The starting design was a nanobody set against a RelE/ParE family toxin from a type II toxin-antitoxin system of Pseudomonadota.

Target: MNAQHAHKLKLILSAMHVAEQADDLRAPASWRLHTLSGRYVGYWSLTVNGNWRVIFKFVGNDIELVDYLDYH

Starting binder: QVQLQESGGGLVQAGGSLRLSCAASERIGDNYILGWFRQGPGKEREFAAAITQLGGLTYYADSVKGRFTISRDNDKNTVYLQMNSLKPDDTAVYYCAAGRLYFSKNFGGPSRFDYWGQGTQVTVSS

Here is the predicted structure of the unmutated complex.
Amino acid sequence: MNAQHAHKLKLILSAMHVAEQADDLRAPASWRLHTLSGRYVGYWSLTVNGNWRVIFKFVGNDIELVDYLDYH
Amino acid sequence: QVQLQESGGGLVQAGGSLRLSCAASERIGDNYILGWFRQGPGKEREFAAAITQLGGLTYYADSVKGRFTISRDNDKNTVYLQMNSLKPDDTAVYYCAAGRLYFSKNFGGPSRFDYWGQGTQVTVSS
């Protein structure tokens, strides 16, 4: 994991820590916040860099980190 | 199953320092947080410090901020708690724990942690 990738990941995780709702994660646009479908229905995605995604879900108003994966 | 084992507890005078270690039997998943809870005499188990597996972000209870430092060895599946400027009120059994990363106050409390060590006693004398 390169230094720029690690830095962006820390920013995303810090934002997830303080978020109270999905709209809190829509900016910056480069994170490409969106819901997933198919076998990942109910989950959300943020783009870290390239193909790498942070996958999460809401438990009430709180966020649970589900996965960190390379999506091709 | 992941096994957690604490070490480094003991008796220390007020103002002293102690370092706790927590060894995991295997690498914990990226969606986990590792940390320390403590339980003083007659008290409920309370959050002390934690570090995320992904990103290495650190968090501290207000009662220990500035005195305790959590860290990890990326290669050894081991988390450390450096405790400085110890006070008698820090006397407790310290538990290592791991659970899914749940962004809530104190990470949802002890009930959100799946794996626990057996605890190590820290006693701080006046």

Numbering is sequential along each chain, not by an antibody scheme. All structures and binding effects here were computed, not measured.

The binder's CDR3 ran along a target strand, with L101 and F103 making backbone hydrogen bonds to the target's L65 and I63. From CDR2, L54, L57 and Y59 rested on a target helix spanning L9 to H17, while N31 of CDR1 hydrogen-bonded to the target's V66 backbone. Each trial substituted binder residues in the incumbent, the best design so far.

## Trial 1

G55N, Y102F and F103I together gave a predicted binder far looser than the incumbent. No reliable pose emerged. Y102 had hydrogen-bonded to the target's D62, which needs the hydroxyl, and F103 had bridged the target's helix and strand. G55, in CDR2, had only grazed the helix. Blame could not be apportioned.

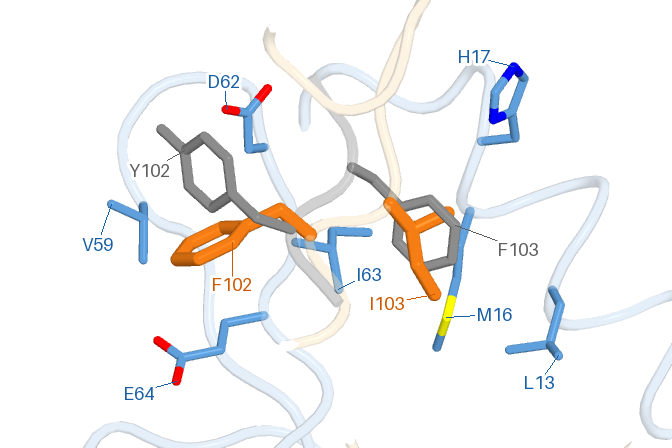
F103I and Y102F near target L13, M16, H17, V59, D62 and I63, with old side chains gray, new ones orange and target residues blue. In every panel, a dashed line is a polar contact in that particular model; the description keeps to bonds found in a majority of the models.

## Trial 2

Computed binding for L54Q seemed much weaker than the incumbent's. The leucine had nestled against the target's L9, L13 and Y68; with glutamine, the binder could not be placed confidently. A polar amide probably suited this hydrophobic patch poorly.

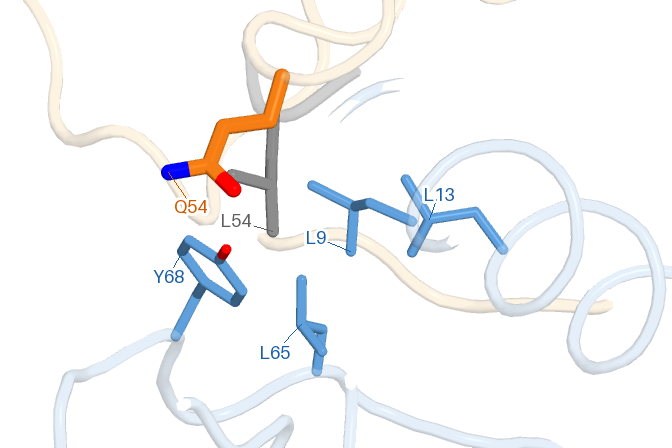
L54Q beside target L9, L13, L65 and Y68.

## Trial 3

I read G55S with F103V as a large loss in predicted binding. The pose became uncertain. Valine may have been too short to cover the target's L13, M16, H17 and I63 as phenylalanine had, though the serine could also have contributed.

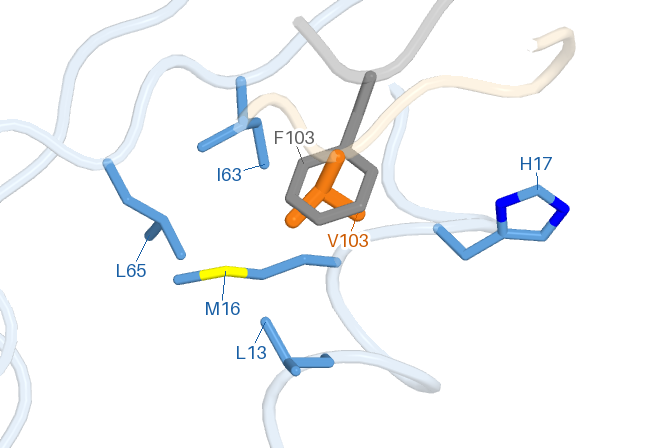
F103V among target L13, M16, H17, I63 and L65.

## Trial 4

The G55A, Y59H, S104G mutant was expected to bind far less avidly. Y59 had lain against the target's H17, and S104 had hydrogen-bonded to its D62. Without a dependable new pose, the contacts could not single out a cause.

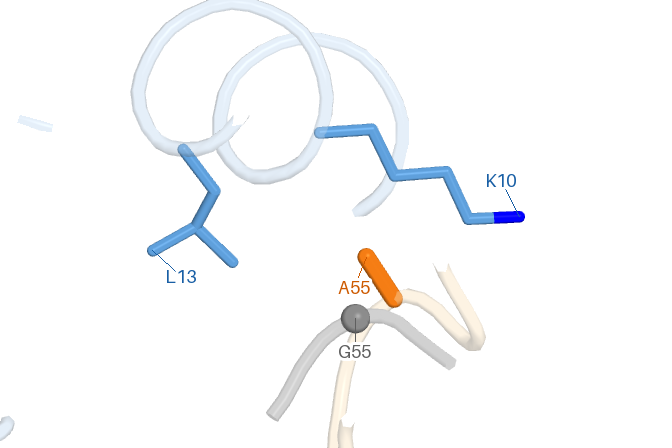
G55A, overlaid on the incumbent's pose, near target K10 and L13.

## Trial 5

With Y59S, the binder's modelled hold loosened. Serine scarcely reached the target's H17, and the binder's L57 lost its packing against target K10. The broad tyrosine ring apparently helped seat CDR2 on the helix.

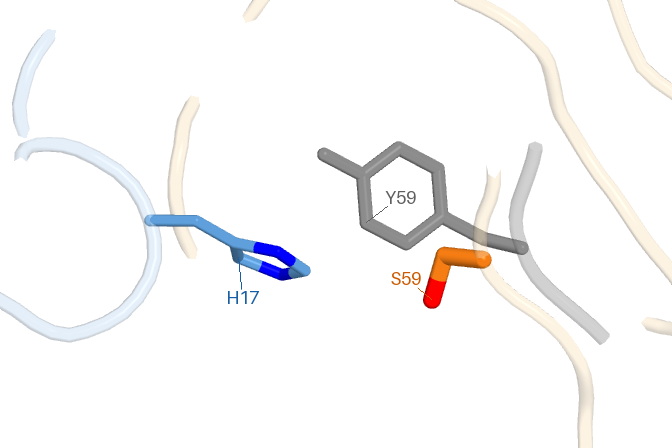
Y59S facing target H17.

## Trial 6

In a word, the prediction for S104G was better, and it became the incumbent. Glycine gave up the serine's hydrogen bond and packing with the target's D62, but the binder's R112 gained a salt bridge to target E64. Added flexibility may have let CDR3 settle more favorably.

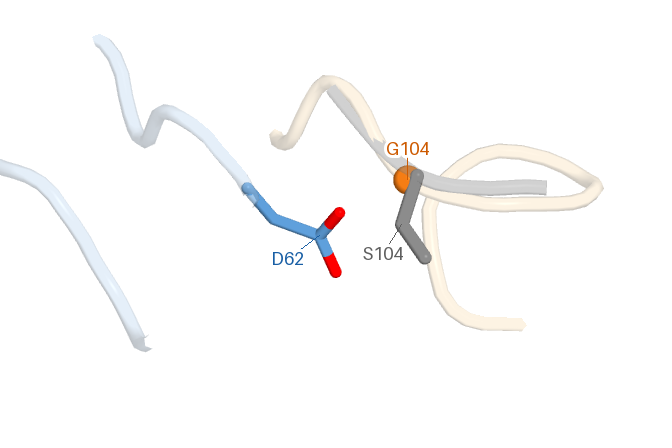
S104G next to target D62.

## Trial 7

D30G with L101F came out as a far looser binder in the prediction. No convincing pose remained. D30, in CDR1, had merely brushed the target's L65 and Y68, whereas L101 had both packed and paired backbones with L65. A bulkier ring might have disturbed that pairing, but neither substitution was tested alone.

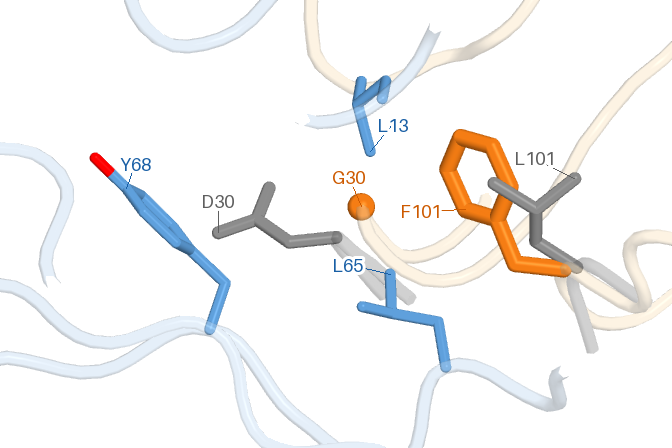
L101F and D30G near target L13, L65 and Y68.

## Trial 8

Predicted binding for R100K with L101W seemed much lower than the incumbent's. Again the placement was unreliable. Lysine kept the charge but lacked the reach and forked tip of the arginine that had salt-bridged the target's E64, while tryptophan may have crowded target L65.

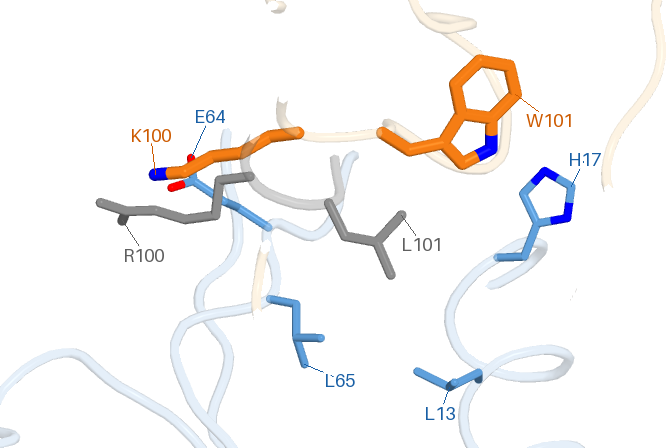
L101W and R100K, overlaid on the incumbent's pose, near target L13, H17, E64 and L65.

## Trial 9

As I see it, D30M, L54Y and R100Y together were a heavy loss for modelled binding. No trustworthy pose was found. The variant removed the charge opposite the target's E64 and put a larger ring into the patch around target L9; either could have mattered.

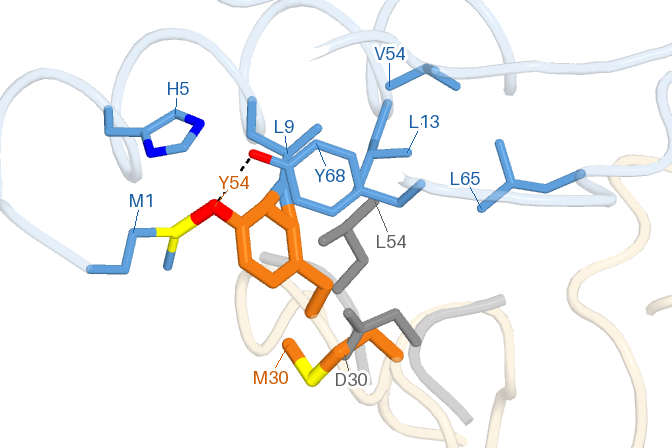
L54Y and D30M near target M1, L9, L13, L65 and Y68.

## Trial 10

The G55Y, R100K, F103Y mutant was predicted to bind much less avidly. It adopted a different pose, with Y55 against the target's W52, D67 and Y68, and Y103 hydrogen-bonded to target H17 and the L13 backbone. K100 lost the salt bridge to target E64. The new contacts evidently did not compensate for what was disturbed.

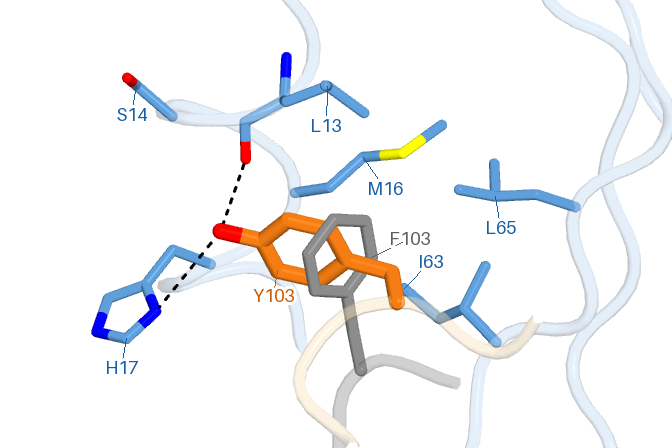
F103Y among target L13, S14, M16, H17, I63 and L65.

## Trial 11

With G55A and D114A present, the computed hold tightened, and both joined the incumbent. Where glycine had grazed the helix, alanine packed against the target's L9 and K10. Position 114, in CDR3, had no lasting target contact before or after. The added methyl was a plausible cause, though not an isolated one. With G55A and S104G now both accommodated, Y59H became the likeliest culprit in trial 4.

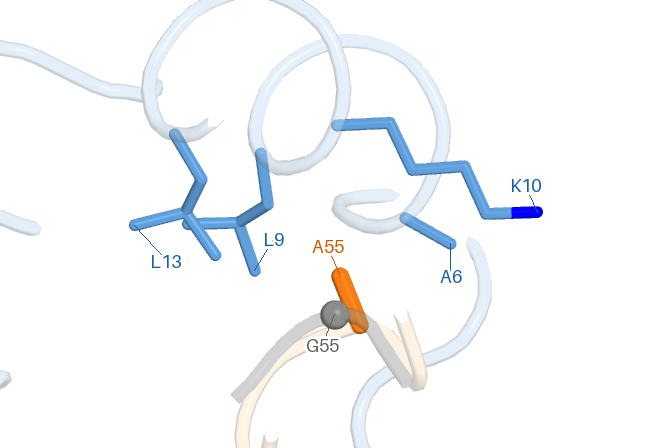
G55A against target A6, L9, K10 and L13.

## Trial 12

The predicted verdict on F103L was much worse. Leucine kept the backbone bond to the target's I63 but lost contact with its L13, and the binder's Y102 slipped off target E64. The binder's G104 and F107 gained contacts with target H17, apparently too little to repay the lost packing in this setting.

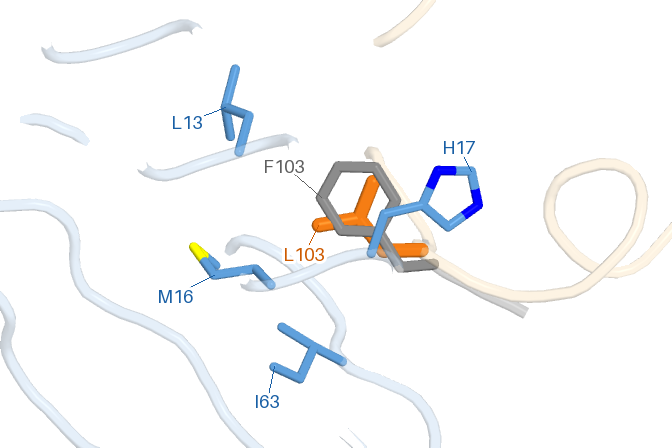
F103L among target L13, M16, H17 and I63.

## Trial 13

F103Y was computed to be a looser binder than the incumbent. Tyrosine retained the backbone bond but no longer packed against the target's L13 or I63. Its hydroxyl perhaps displaced the ring from this largely nonpolar site.

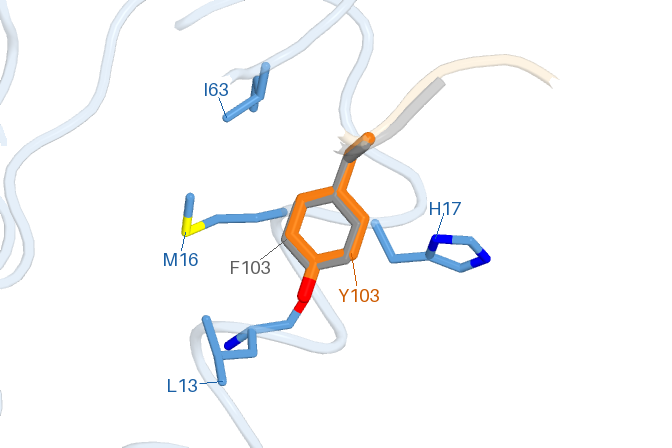
F103Y beside target L13, M16, H17 and I63.

## Trial 14

Modelled binding for L54P with G104D seemed far weaker. The pose was no longer secure. Proline could have bent CDR2 and sacrificed leucine's hydrophobic packing, while aspartate brought a like charge near the target's D62. Their effects were not separated.

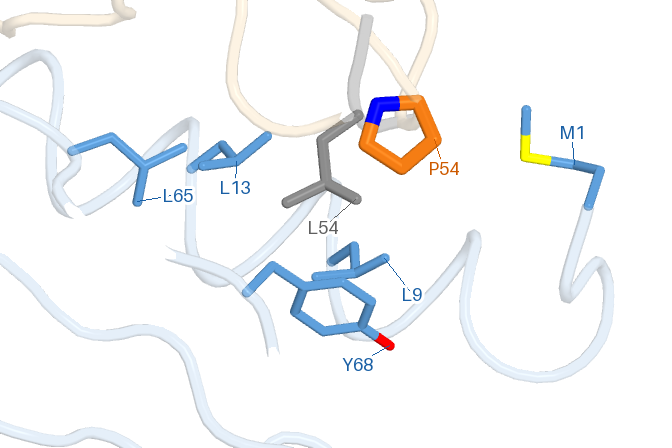
L54P, overlaid on the incumbent's pose, near target L9, L13, L65 and Y68.

## Trial 15

I count L57Y as a large loss for predicted binding. Leucine had fitted against the target's K10 and L13, and tyrosine left no credible pose. The rigid, longer side chain probably did not fit so close to the helix.

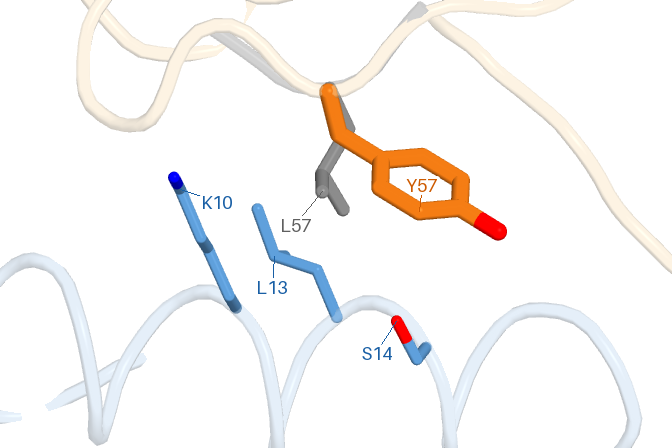
L57Y, overlaid on the incumbent's pose, near target K10, L13 and S14.

## Trial 16

The F103L, F107M, G109L mutant was expected to bind more avidly, and it became the incumbent. Unlike in trial 12, L103 reached the target's L13. M107 packed against target H17, where F107 had made no steady contact, and L109 stayed off the target. New hydrogen bonds joined the binder's R100, G104 and K105 to target V66, H17 and D62 respectively, although L54 left target L13 and Y102 left target D62. Since F103L alone had fared badly, its CDR3 neighbors presumably reshaped the loop to suit it.

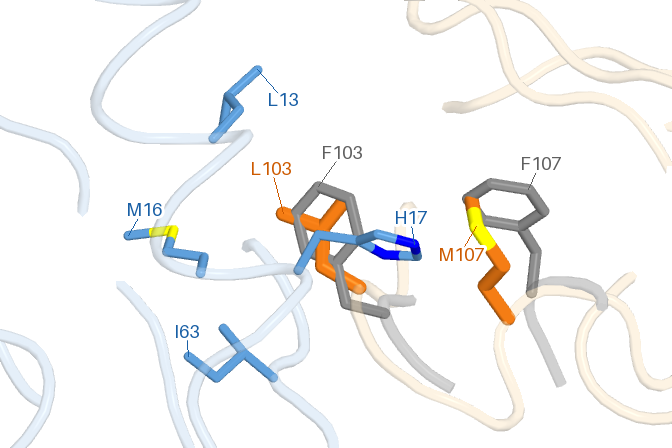
F103L and F107M near target L13, M16, H17 and I63.

## What the predictions favored

The best design overall carried G55A, F103L, S104G, F107M, G109L and D114A. It had a confidently modelled interface and was predicted to bind far better than the start.

Final binder: QVQLQESGGGLVQAGGSLRLSCAASERIGDNYILGWFRQGPGKEREFAAAITQLAGLTYYADSVKGRFTISRDNDKNTVYLQMNSLKPDDTAVYYCAAGRLYLGKNMGLPSRFAYWGQGTQVTVSS

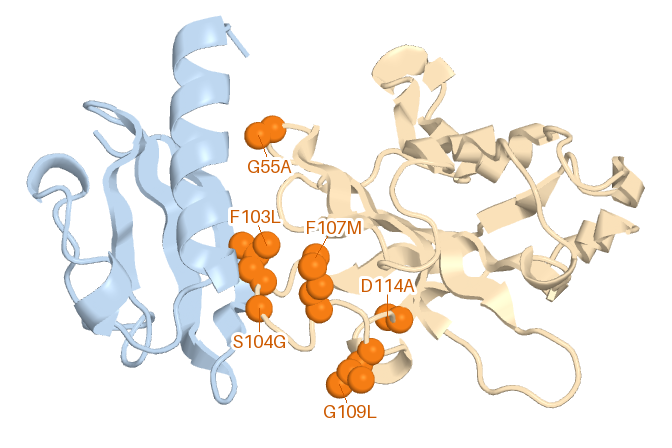
The final complex, with the target pale blue, the binder pale orange and side chains differing from the start as orange spheres.

Along the target's helix, the predictions favored leucines at binder positions 54 and 57, a small alanine at 55, and tyrosine at 59 against target H17. Position 103 did best with a nonpolar side chain reaching target L13, M16 and H17: phenylalanine, or leucine when accompanied by M107 and L109.

Along the strand, they favored keeping the backbone pairing of binder positions 101 and 103 with target L65 and I63, arginine at 100 opposite target E64, and glycine at 104. They disfavored polar substitutions at 54 or 103, shrinking 59 and enlarging 57. Bulky rings at 55 or 101 and replacements of R100 also looked best avoided, though these were seen only in combinations.